The target is a bacterial carboxymuconolactone decarboxylase-like domain-containing protein.

Target sequence: MSETRTCNPAAPSIFTEQVAELVAIGAAIAANCEPCFKYHYDQARKLGVSDLDMRYAVDLAQKVKETPARAMLNLAERYLGKSTSETKAAADSCCVTNPETQAGHCK

Starting minibinder: MSSSALSPELREELADALREALRRIGPYFLMVPDEETFNEVIDVAAYVIYMVFARQHGLDPDEHEDEAEEISREVREEYLEEVRNS

All structures and binding effects described here, however plausible, were computed rather than measured.

## Trial 1: F53Y

F53Y greatly reduced predicted binding relative to the starting design, which remained the template (the best design so far). F53, on binder helix 2, had rested against I14 in a target loop, and the mutant could not be placed reliably. Tyrosine adds only a hydroxyl, so this nonpolar contact may have lacked the room or a hydrogen-bond partner for it.

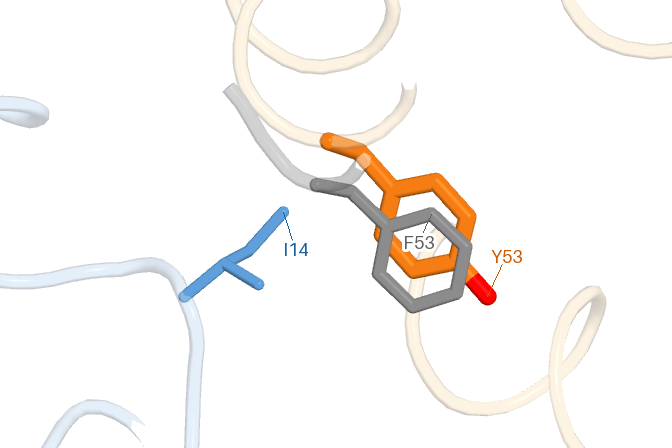
F53Y beside target I14, with the old side chain in gray, the new one in orange and the target in blue. In every panel, a dashed line is a polar contact in that particular model; the text follows the consensus of the predictions, so the two can differ.

## Trial 2: V48W

With V48W, predicted binding fell sharply. The helix 2 valine had fitted against L22 and V23 on a target helix, whereas the tryptophan variant had no dependable binding mode. Both residues are hydrophobic, which points to bulk as the likely problem.

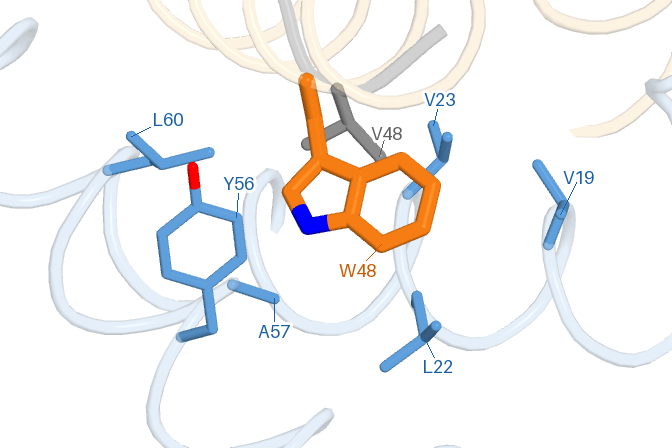
V48W among target V19, L22, V23, Y56, A57 and L60.

## Trial 3: M51I

M51I reduced predicted binding. The methionine on helix 2 had touched target L60, and isoleucine reached both L60 and Y56, so the contacts alone did not explain the loss. Perhaps the flexible methionine followed this surface better than a branched side chain could.

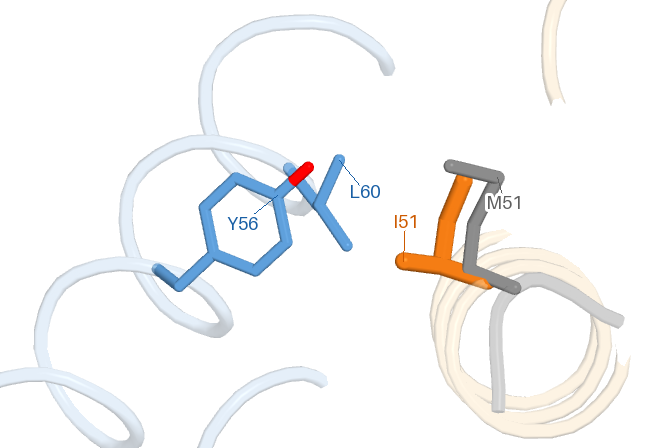
M51I next to target Y56 and L60.

## Trial 4: E40A

Predicted binding was reduced by E40A. The helix 2 glutamate had only grazed target A30, V64 and K65, and alanine kept the first two of these. Losing a negative charge near the lysine may have removed a weak attraction.

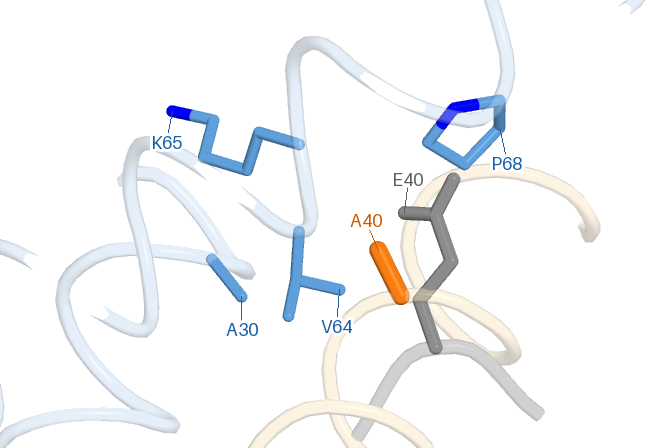
E40A with target A30, V64, K65 and P68.

## Trial 5: E13R

E13R lowered predicted binding. On binder helix 1, the glutamate had brushed target I14, while the arginine lay against target A11 instead. That shift offered no clear reason for the result.

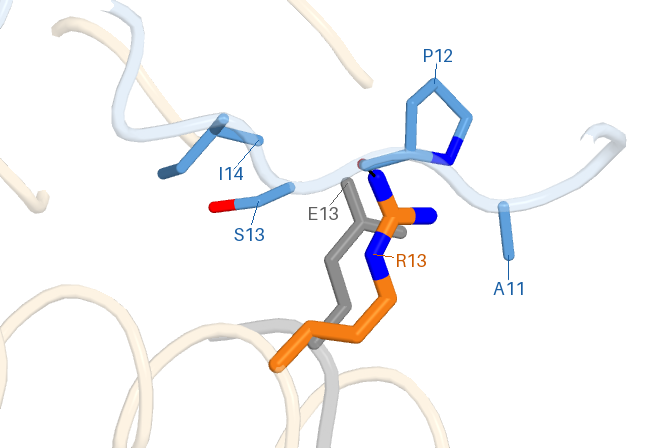
E13R alongside target A11, P12, S13 and I14.

## Trial 6: R24E

R24E improved predicted binding and was carried into the template. The helix 1 arginine had leaned on target F15 and formed a salt bridge with target E17. Glutamate kept the F15 contact and lost the bridge. The ion pair was apparently dispensable, though the contacts did not reveal why the charge reversal helped.

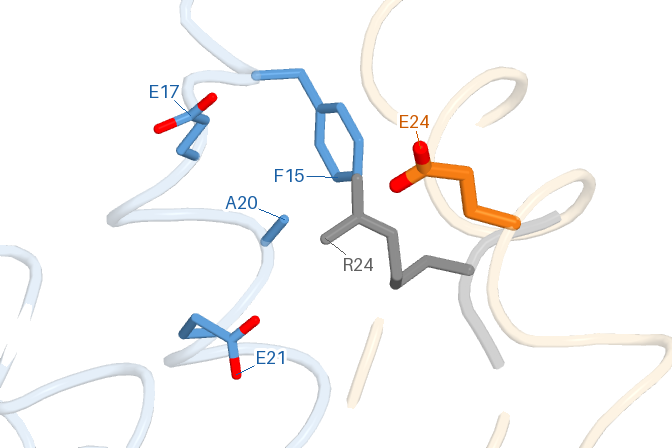
R24E near target F15, E17, A20 and E21.

## Trial 7: V52R

On the R24E template, V52R greatly reduced predicted binding. The helix 2 valine had met target V19, and with arginine no convincing complex emerged. A long, charged side chain was probably costly to bury against this nonpolar spot.

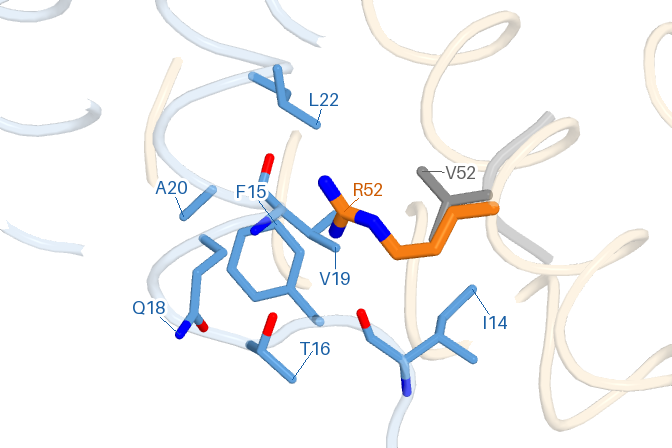
V52R overlaid on the template's pose, with target V19 and neighbors including I14, F15 and L22.

## Trial 8: V44S

V44S caused a large reduction in predicted binding. From helix 2, the valine had spanned target G26, A61 and V64, but the serine variant's placement was uncertain. Glycine and alanine leave space that a valine can fill, and the smaller, polar serine presumably filled it poorly.

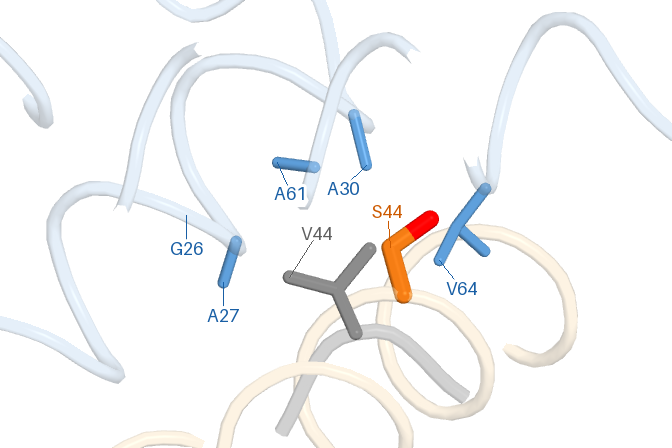
V44S amid target G26, A27, A30, A61 and V64.

## Trial 9: A21V

Predicted binding dropped steeply with A21V. The alanine on helix 1 had sat against target F15, and the mutant found no well-defined position on the target. The helix may have approached too closely here to accept two extra methyl groups.

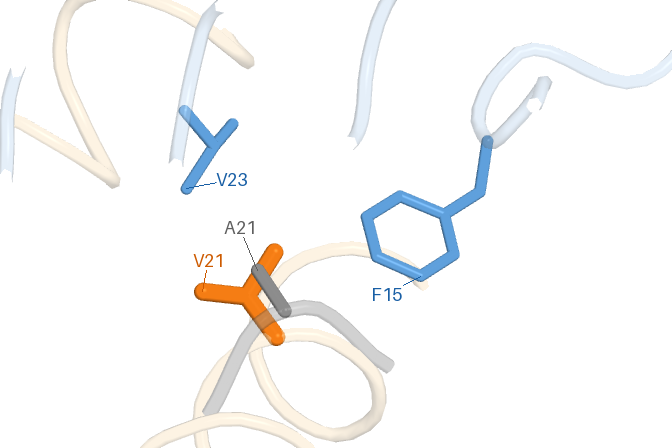
A21V with target F15 and V23.

## Trial 10: Q56I

Q56I improved predicted binding and joined R24E in the template. Both side chains at this helix 2 position contacted target I14. The gain plausibly came from a better chemical match, with a hydrocarbon replacing a polar amide against the target's isoleucine.

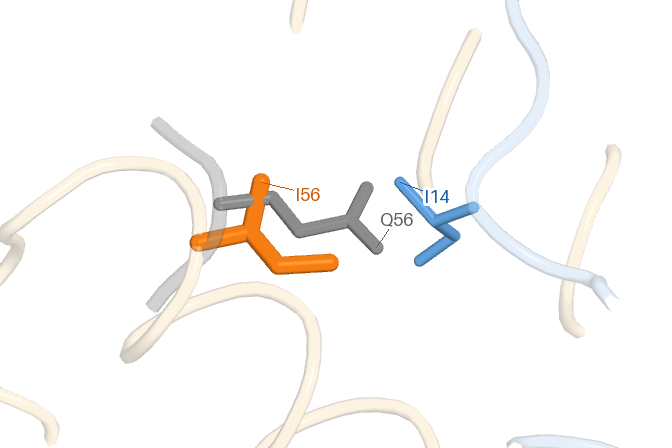
Q56I beside target I14.

## Trial 11: V52R

V52R, now on the R24E/Q56I template, again reduced predicted binding severely. The valine's contact with target V19 gave way to an unreliable complex. The new isoleucine one helical turn away evidently did not make arginine tolerable.

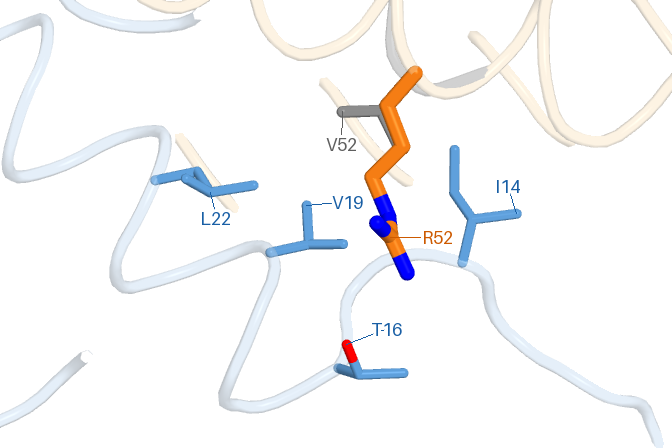
V52R overlaid on the template's pose, with target I14, T16, V19 and L22.

## Trial 12: R23I

R23I left predicted binding essentially unchanged and was not kept. Neither residue at this helix 1 position touched the target consistently, so the added hydrophobic surface probably had nothing to cover.

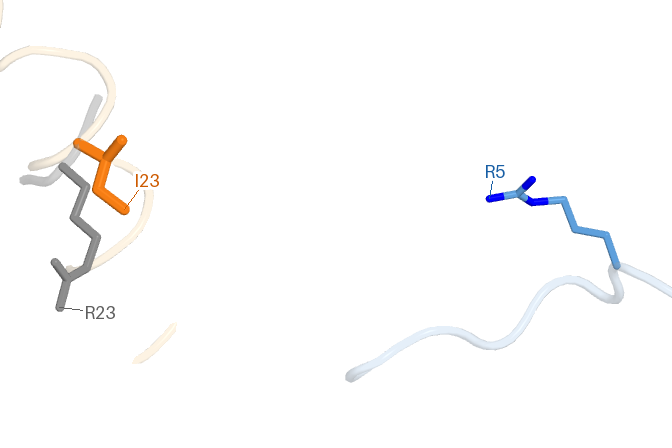
R23I shown with target R5.

## Trial 13: V44S

Repeated on the R24E/Q56I template, V44S strongly reduced predicted binding. The valine had nestled among target G26, A30, A61 and V64, and serine once more left the binding mode in doubt. The same result in two backgrounds strengthened the case for nonpolar packing here.

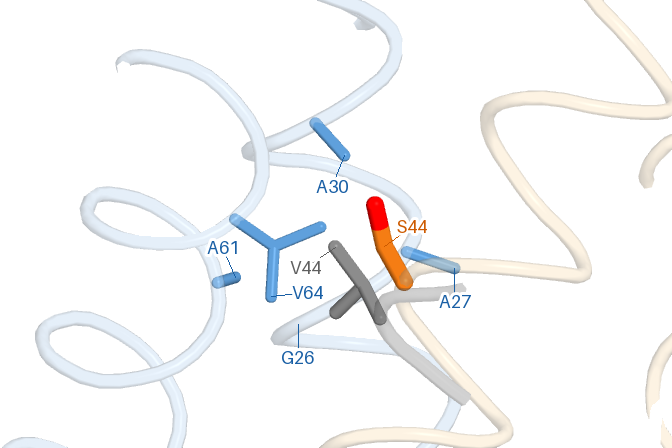
V44S surrounded by target G26, A27, A30, A61 and V64.

## Trial 14: I25D

With I25D, predicted binding was greatly reduced. The helix 1 isoleucine had made only light contact with target V23 and A27, yet the aspartate variant could not be positioned with confidence. Even a lightly touching residue can sit in nonpolar surroundings, where a carboxylate would likely shed water without gaining a partner.

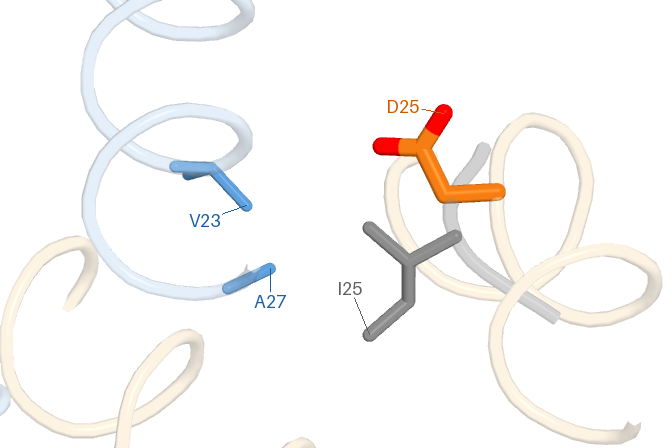
I25D overlaid on the template's pose, with target V23 and A27.

## Trial 15: F29Y

F29Y reduced predicted binding. The helix 1 phenylalanine had no consistent target contact, whereas tyrosine reached target A27 and A31. Elsewhere, binder E20 gained a hydrogen bond to target S13, and binder I25 and T37 settled against target V23 and A31, respectively. However, binder Y28 lost its contact with target C36. That loss, or the cost of burying a hydroxyl, may have outweighed the additions.

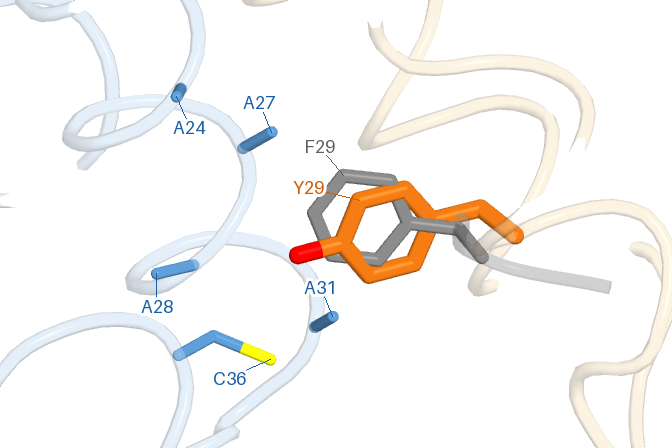
F29Y with target A24, A27, A28, A31 and C36.

## Trial 16: R55E

R55E reduced predicted binding by a wide margin. The helix 2 arginine had formed a salt bridge with target D53, and the mutant gave no trustworthy complex. Glutamate probably turned attraction into repulsion. Unlike the bridge at binder position 24, this one seemed to matter.

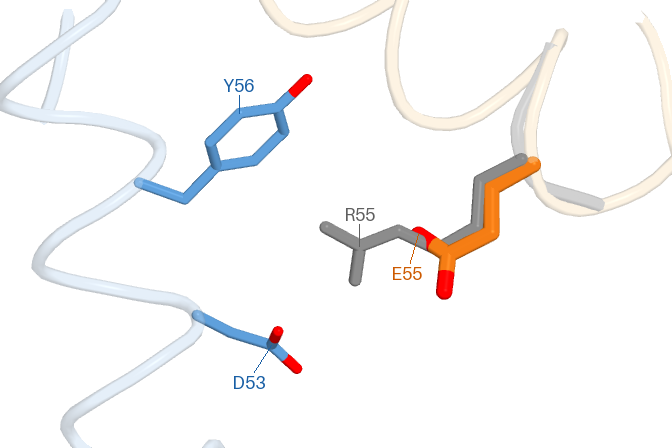
R55E overlaid on the template's pose, with target D53 and Y56.

## Trial 17: I25V

Predicted binding improved with I25V, which entered the template. Where isoleucine had skimmed target V23 and A27, valine sat more firmly against A27. Together with I25D, this suggested that the position suited a nonpolar side chain, and that a slightly shorter one fitted better.

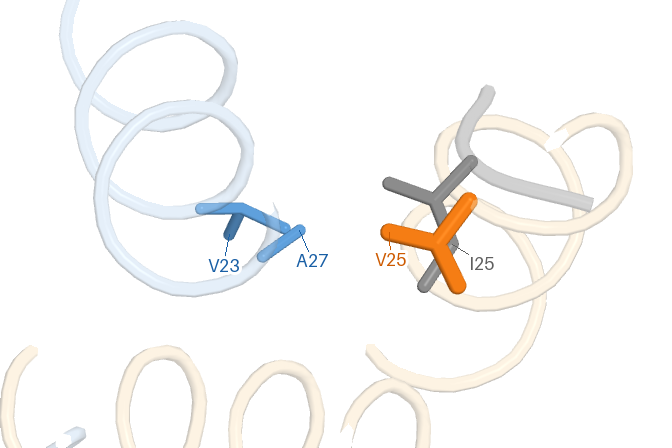
I25V next to target V23 and A27.

## What the predictions favored

The best design overall was R24E/Q56I/I25V, with a confidently modelled interface and greatly improved predicted binding relative to the start.

Final sequence: MSSSALSPELREELADALREALREVGPYFLMVPDEETFNEVIDVAAYVIYMVFARIHGLDPDEHEDEAEEISREVREEYLEEVRNS

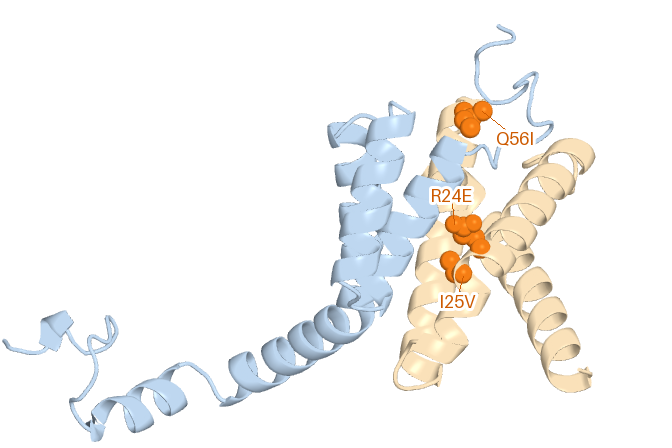
The final complex, with the target in pale blue, the binder in pale orange and the side chains changed by R24E/Q56I/I25V as orange spheres.

The predictions favored a closely fitted, mostly nonpolar face built from two binder helices. On helix 2, V44 covered target G26, A30, A61 and V64, while V48 met target L22, V23 and L60, and V52 met target V19. Methionine was preferred to isoleucine at binder position 51, and binder F53 and I56 suited target I14. On helix 1, compact A21 and V25 did best, ending up against target V23 and A27. Binder Y28, V41, Y47 and I49 also lined the interface but were never varied.

Charge preferences on the binder were local: arginine at 55, opposite target D53, but glutamate at 13, 24 and 40. The changes to avoid, by these predictions, were polar or charged groups at nonpolar sites (I25D, V44S, V52R), extra bulk at close contacts (A21V, V48W), and hydroxyls added to the phenylalanines at 29 and 53.